The target is a CoA-binding protein from Pseudomonadota.

Target sequence: MDKQTEIIYSLPSDAELIALFTRVKSIAVIGLSPKADRPSHRVAKHMQEFGFDIIPVRPAVKEVLGVKAYTSLLEIPFEVDLVNVFRAPKFIAGVTEQCIDKKVSALWLQEGVIDIESANQACKENIFTVMDKCIYKEYVRLMK

Starting minibinder sequence: SLKAKIRAIIEKILEYLYKQEDYYDDLAFGTKQRIAEGASDEDKAILAIAEEYVYYYYEQQEYYARLLRKVAAA

The predicted pose of the binder on its target:
């Protein structure tokens, strides 16, 4: 008899994260706040300073961090290498569906953003998935 | 033109929806800070309500932004 359904999501190894950071150039940031005191803004600004092309995704905002903001992930007219999510867990199922539709290769859910079902779904669709980690802290830890 | 008037109306709707989301986002952010410092059950309830309204107004913004794009393409 087969085992019960395994948890598909597991935290990538340090080697896998290093490989990810080496290949990623563009990061779509969902929930990127225009307010400088928000974690999403501080983290995205740091990643931009590290040389990543930050693509803000925020409805009704025209610009964040000096770059054009898009209403949704699907409205970005080019490929993005990674989607970084700063939204409450209830948003994650919809974001994951958009990642699948856009054929995004990597999904990064920030600290405190936990949705096991969506993480499992992303992994089933061969999307490289990181959950409940700060992308800035991991980059500094691994790529410094 | 009619097209330009419709775009202007939708843009005003988007500005309103953003302000509503912004209000509840500020409430959620401040409430999360209080919860981290030793929150009451009341603060947990306030956060849940605030996040529900953030979700609602975000969804509304996505809808009207799509509509704006359709009007621009027509």
């Amino acid at each position: 008899m087969d085992k019960q359904t395994e948890i598909i999501y597991s935290l990538p190894s340090d080697a896998e994260l290093i490989a990810l950071f080496t290949r990623v150039k563009s990061i779509a940031v969902i929930g990127l706040s225009p307010k400088a005191d928000r974690p999403s803004h501080r983290v995205a600004k740091h990643m931009q300073e590290f040389g990543f092309d930050i693509i803000p995704v925020r409805p009704a905002v025209k610009e964040v961090l000096g770059v054009k903001a898009y209403t949704s992930l699907l409205e970005i007219p080019f490929e993005v290498d990674l989607v970084n999510v700063f939204r409450a867990p209830k948003f994650i199922a919809g974001v994951t569906e958009q990642c699948i539709d856009k054929k995004v290769s990597a999904l990064w859910l920030q600290e405190g953003v936990i949705d096991i079902e969506s993480a499992n779904q992303a992994c089933k669709e061969n999307i490289f998935t990181v959950m409940d980690k700060c992308i800035y802290k991991e980059y500094v830890r691994l790529m410094k | 033109s009619l097209k330009a008037k419709i775009r202007a109306i939708i843009e005003k709707i988007l500005e309103y929806l953003y302000k509503q989301e912004d209000y509840y986002d500020d409430l959620a952010f401040g409430t999360k800070q209080r919860i981290a410092e030793g929150a009451s059950d009341e603060d947990k309830a306030i956060l849940a309500i605030a996040e529900e309204y953030v979700y609602y107004y975000y969804e509304q913004q996505e809808y009207y932004a799509r509509l704006l794009r359709k009007v621009a393409a027509a």

Every structure and binding outcome here is a computed prediction, not a measurement.

Problem. Tell me plainly whether A65H is predicted to help or harm binding.

Solution. It harms predicted binding. The binder's Ala65, on helix 2, rests against the target's Thr71, and the histidine mutant cannot be placed reliably on the target. A bulky ring may not fit where a methyl group does. The starting design remains the running best.

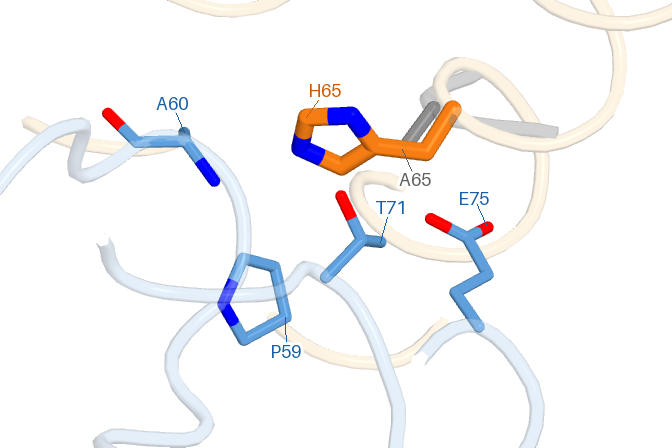
A65H laid onto the earlier design's pose, with the old side chain gray, the new one orange, and target Pro59, Ala60, Thr71 and Glu75 blue. Dashes in these pictures mark polar contacts in a single prediction; the text counts only contacts that most of the models share.

Problem. Verdict on Y55W?

Solution. Predicted to be neutral, so it is not kept. On binder helix 2, tryptophan lies against the target's Lys90 and Phe91 just as tyrosine does. The larger ring finds no new partner.

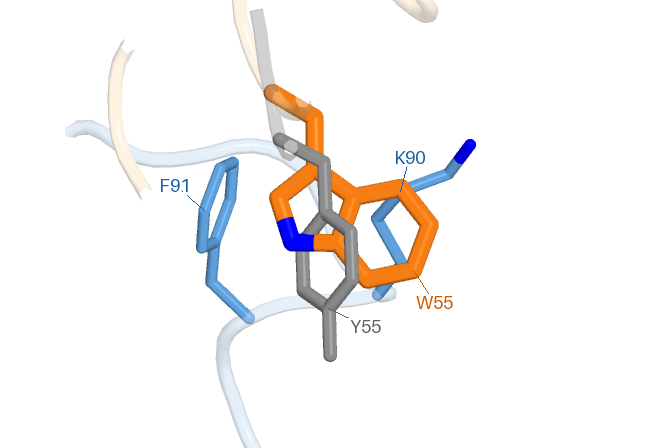
Y55W beside target Lys90 and Phe91.

Problem. Determine whether the E21Q mutant retains, exceeds or falls short of the predicted binding of the running best.

Solution. It falls short and is dropped. Glu21, on binder helix 1, forms salt bridges with the target's Arg58 and Arg87, whereas the mutant has no dependable binding pose. Glutamine is similar in size but neutral, which suggests that the charge matters.

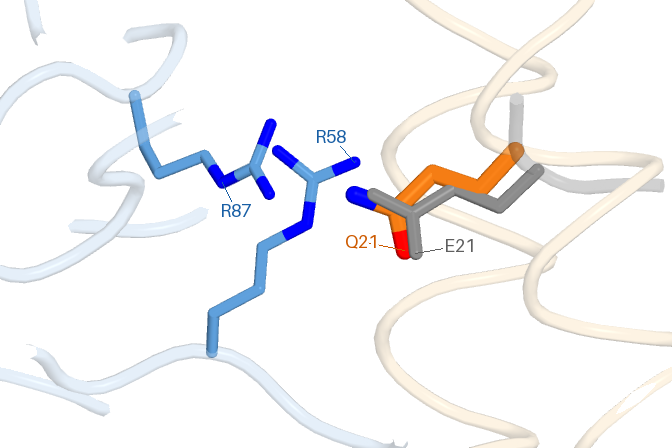
E21Q with target Arg58 and Arg87.

Problem. Might you tell me whether F29W makes this a weaker binder?

Solution. Not weaker, just equivalent in the prediction. Phe29, on binder helix 1, lies against the target's Arg38. Tryptophan keeps that contact and also reaches target Pro39, to no clear benefit, so phenylalanine stays.

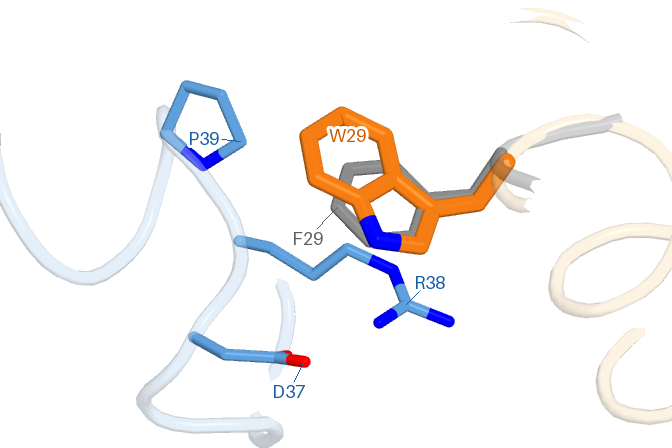
F29W near target Asp37, Arg38 and Pro39.

Problem. Would F29R disrupt binding to the target?

Solution. Yes, predicted binding suffers, and the mutation is discarded. The binder gives up the ring that meets the target's Arg38, and its placement becomes uncertain. An aromatic face can pair favorably with arginine, while another positive charge may repel it.

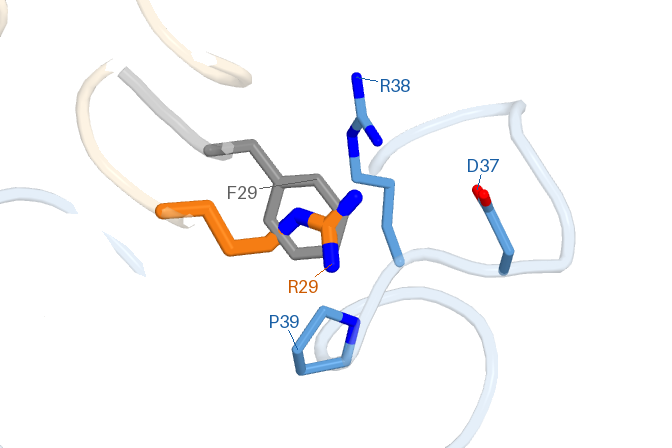
F29R near target Asp37, Arg38 and Pro39.

Problem. Tell me whether the E21L mutant gains or loses affinity for the target.

Solution. It loses predicted affinity, so the binder keeps Glu21. Leucine cannot form salt bridges with the target's Arg58 and Arg87, and no trustworthy pose emerges. Hydrophobic bulk seems a poor substitute for an acid here.

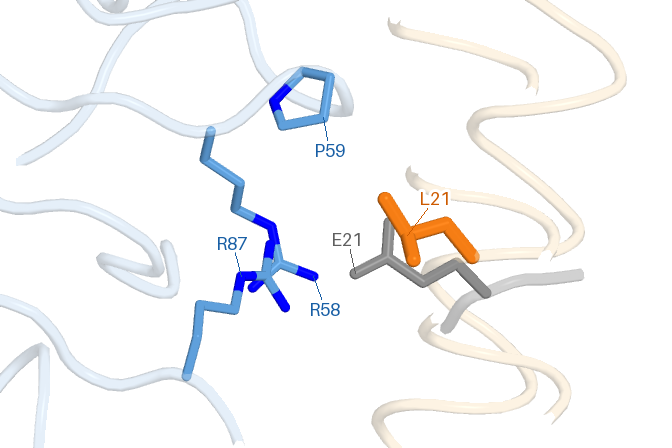
E21L with target Arg58, Pro59 and Arg87.

Problem. Tell me plainly whether F29D helps or harms binding.

Solution. It harms modelled binding and is set aside. Aspartate could in principle pair with the target's Arg38, but the mutant's pose is too uncertain to show this. Opposite charge apparently does not make up for the packing of the binder's Phe29.

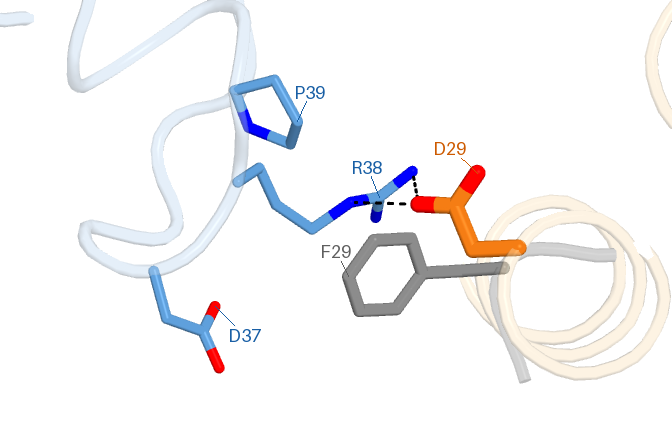
F29D near target Asp37, Arg38 and Pro39.

Problem. Verdict on R69T?

Solution. Neutral in the prediction, and not adopted. Arg69, on binder helix 2, touches the target's Glu75 and forms a salt bridge with it, while the shorter threonine only grazes it. That bridge appears to contribute little.

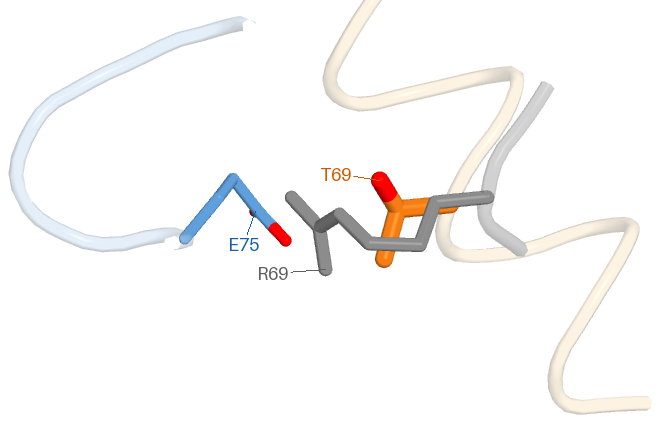
R69T beside target Glu75.

Problem. Determine whether the Q61T mutant retains, exceeds or falls short of the binding of the running best.

Solution. It is predicted to fall short, so glutamine stays. Gln61, on binder helix 2, sits against the target's Pro59 and Ala60, and with threonine the complex cannot be modelled with confidence. The short, branched side chain may miss this loop or suit the helix less well.

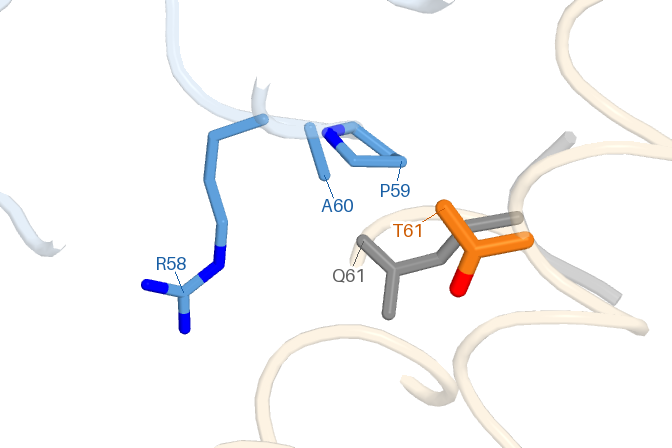
Q61T with target Arg58, Pro59 and Ala60.

Problem. Could you tell me whether E21R makes this a weaker binder?

Solution. Yes, far weaker by prediction, and it is rejected. Where the binder's Glu21 pairs with the target's Arg58 and Arg87, the mutant offers a positive charge and finds no convincing pose. Repulsion would explain why this costs more than glutamine or leucine.

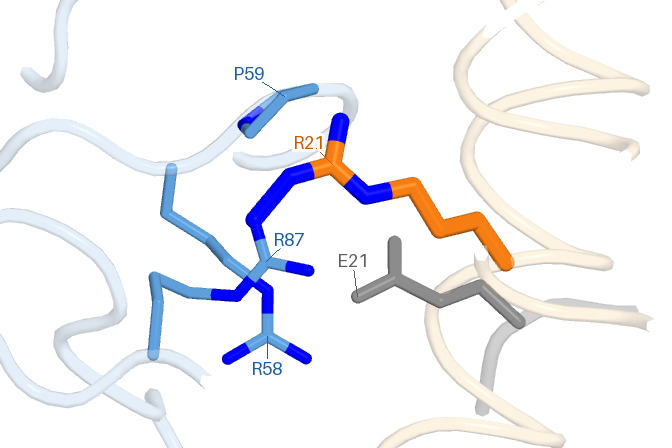
E21R with target Arg58, Pro59 and Arg87.

Problem. Would Y55V disrupt binding to the target?

Solution. No, computed binding looks undisturbed, and the running best is unchanged. Valine, though much smaller than tyrosine, still contacts the target's Lys90 and Phe91. Binder position 55 does not seem to need a ring.

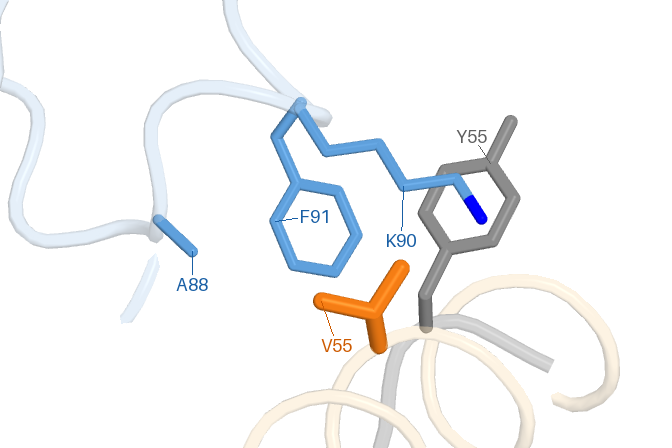
Y55V beside target Ala88, Lys90 and Phe91.

Problem. Tell me whether the R69L mutant gains or loses affinity.

Solution. Neither; predicted affinity is about the same, and the binder keeps Arg69. Leucine stays in contact with the target's Glu75 without the salt bridge, again suggesting that this charge pair is dispensable.

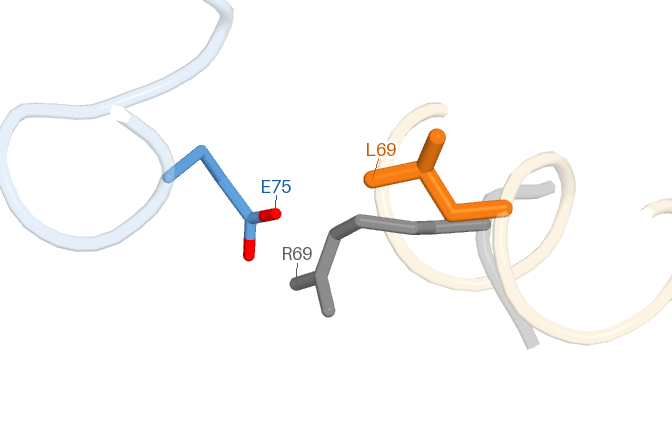
R69L beside target Glu75.

Problem. Tell me plainly whether Y55E helps or harms binding.

Solution. It helps predicted binding, and this mutant becomes the running best. Glutamate gives up tyrosine's contact with the target's Lys90, keeps Phe91, and adds contact with Ala88 and a salt bridge to Arg87. Elsewhere, binder Phe29 reaches target Asp37, and binder Tyr58 leaves target Phe91 while gaining contact with target Gly31 and a hydrogen bond to its backbone. The benefit could come from the polar side chain itself or from these accompanying shifts.

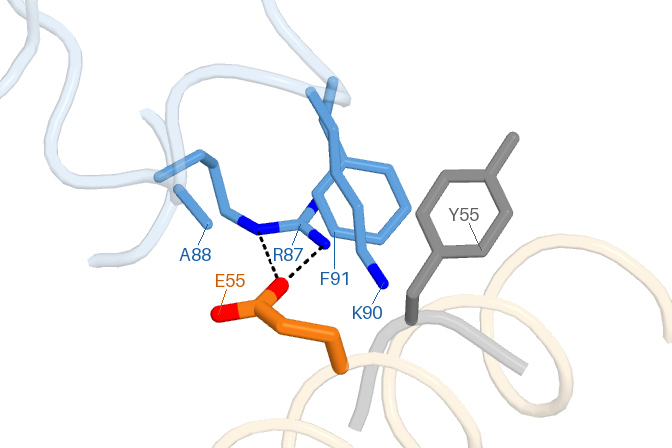
Y55E among target Arg87, Ala88, Lys90 and Phe91.

Problem. Verdict on D22S, added to the running best?

Solution. Predicted to be beneficial, and carried forward with Y55E. Asp22, on binder helix 1, forms a salt bridge with the target's Lys35. Serine instead hydrogen bonds to that lysine, with a backbone hydrogen bond as well, although binder Gln61 loses its hydrogen bond to target Arg58. With the binder's Asp25 and Asp26 close by, a small polar group may serve better than another acid.

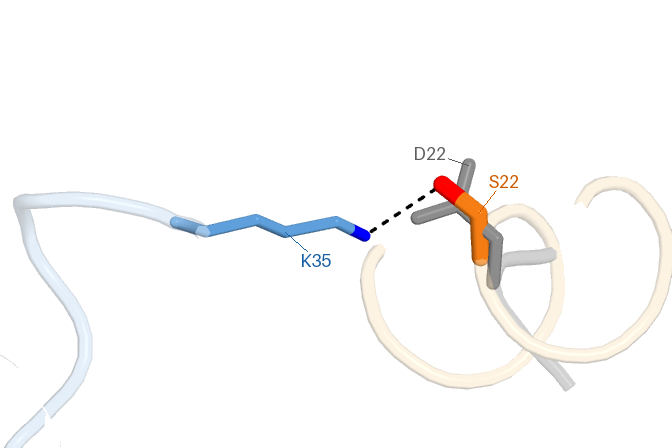
D22S beside target Lys35.

Problem. Determine whether the E55N mutant retains, exceeds or falls short of the binding of the running best.

Solution. It exceeds it in the prediction, making D22S+Y55N the running best. The binder's Asn55 still touches the target's Phe91 but lacks glutamate's salt bridge to Arg87. The contacts do not explain the gain, though they suggest that this position does not need the bridge.

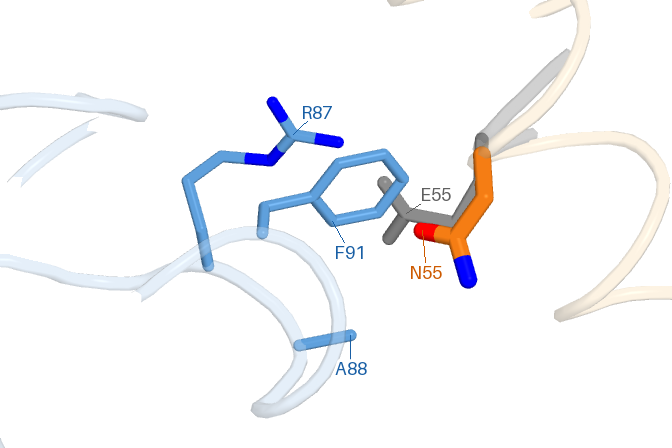
E55N among target Arg87, Ala88 and Phe91.

Problem. Might you tell me whether E62L makes this a weaker binder?

Solution. Not weaker; it is predicted to be stronger, and E62L joins the running best. Glu62, on binder helix 2, contacts the target's Pro59 and forms a salt bridge with Arg87. Leucine keeps only the proline contact, and binder Glu59 takes up a bridge to Arg87. The target's Arg58 gains packing from binder Tyr18 and a hydrogen bond from binder Gln61. Meanwhile, binder Leu14 leaves target Ala60, and binder Tyr58 loses its hydrogen bond to target Gly31. Leucine plausibly suits the nonpolar proline ring while a neighboring acid serves the arginine.

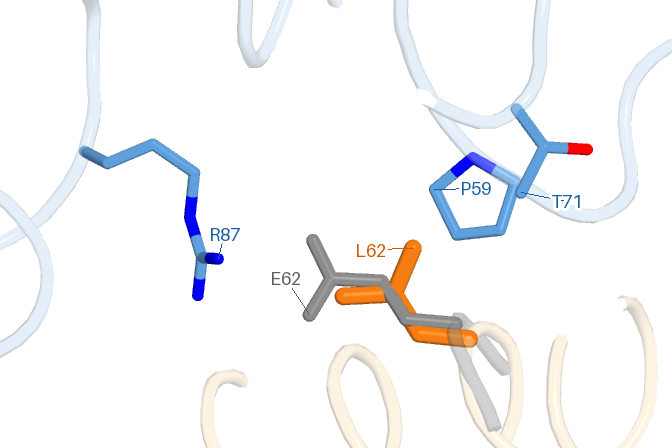
E62L with target Pro59, Thr71 and Arg87.

Problem. Would F29L disrupt binding to the target?

Solution. Yes, modelled binding weakens, so phenylalanine stays. The binder's Phe29 lies against the target's Asp37 and Arg38, which leucine hardly reaches. Since tryptophan is the only tested replacement that holds up, the site seems to favor a broad aromatic face over hydrophobicity alone.

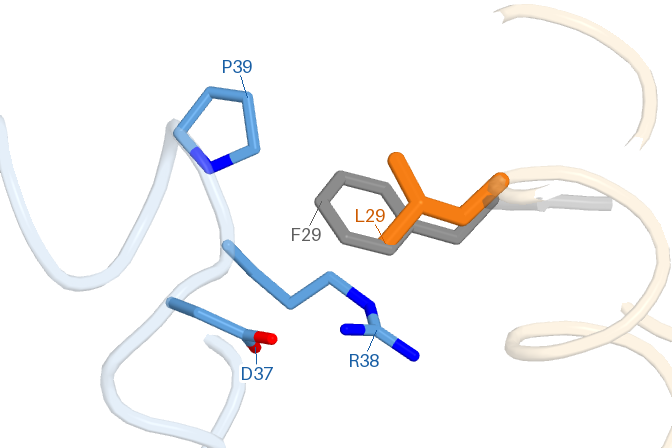
F29L near target Asp37, Arg38 and Pro39.

Problem. Tell me whether the L62V mutant gains or loses affinity.

Solution. It loses a great deal of predicted affinity and is not kept. Valine, like leucine, touches the target's Pro59, and binder Leu14 regains target Ala60. However, target Arg58 loses its packing with binder Tyr18 and its hydrogen bond with binder Gln61. Shorter and less suited to helices, valine may seat the binder differently, at the expense of those contacts.

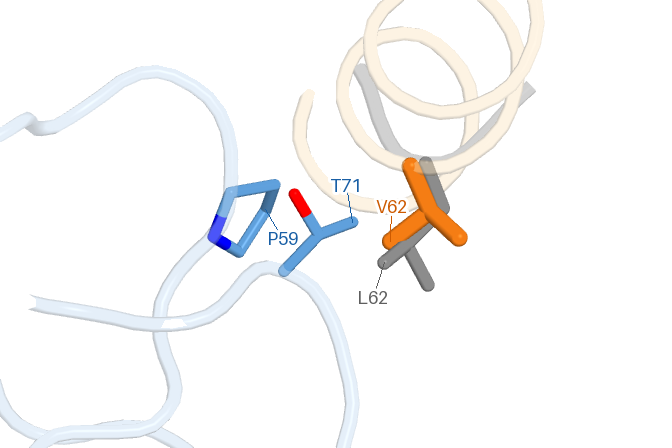
L62V with target Pro59 and Thr71.

The best design overall is D22S+Y55N+E62L, which has a confidently modelled interface and is predicted to bind far better than the start.

Final sequence: SLKAKIRAIIEKILEYLYKQESYYDDLAFGTKQRIAEGASDEDKAILAIAEEYVNYYYEQQLYYARLLRKVAAA

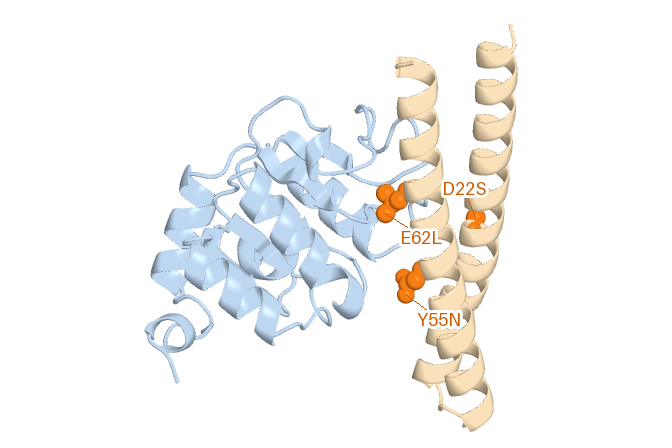
The final complex, with the target pale blue, the binder pale orange and the side chains of D22S+Y55N+E62L as orange spheres.

The predictions favor a binder that meets this target's basic loops with well-placed acids and close packing. On binder helix 1, they favor an acid at 21 for target Arg58, serine at 22 for target Lys35, and an aromatic ring at 29 against target Asp37 and Arg38. On helix 2, they favor asparagine at 55 beside target Phe91, glutamine at 61 along target Arg58 to Ala60, and leucine at 62 on target Pro59. The binder's Tyr18 and Tyr58 add packing and its Asp25, Asp26 and Glu59 add salt bridges, though no mutant tests them.

Not every salt bridge is needed: binder positions 22, 55 and 62 are predicted to do best with the neutral residues above, and 69 tolerates losing its charge. The changes to avoid, by these predictions, are removing or especially reversing the charge at 21, giving up the ring at 29, and placing threonine at 61, valine at 62 or histidine at 65.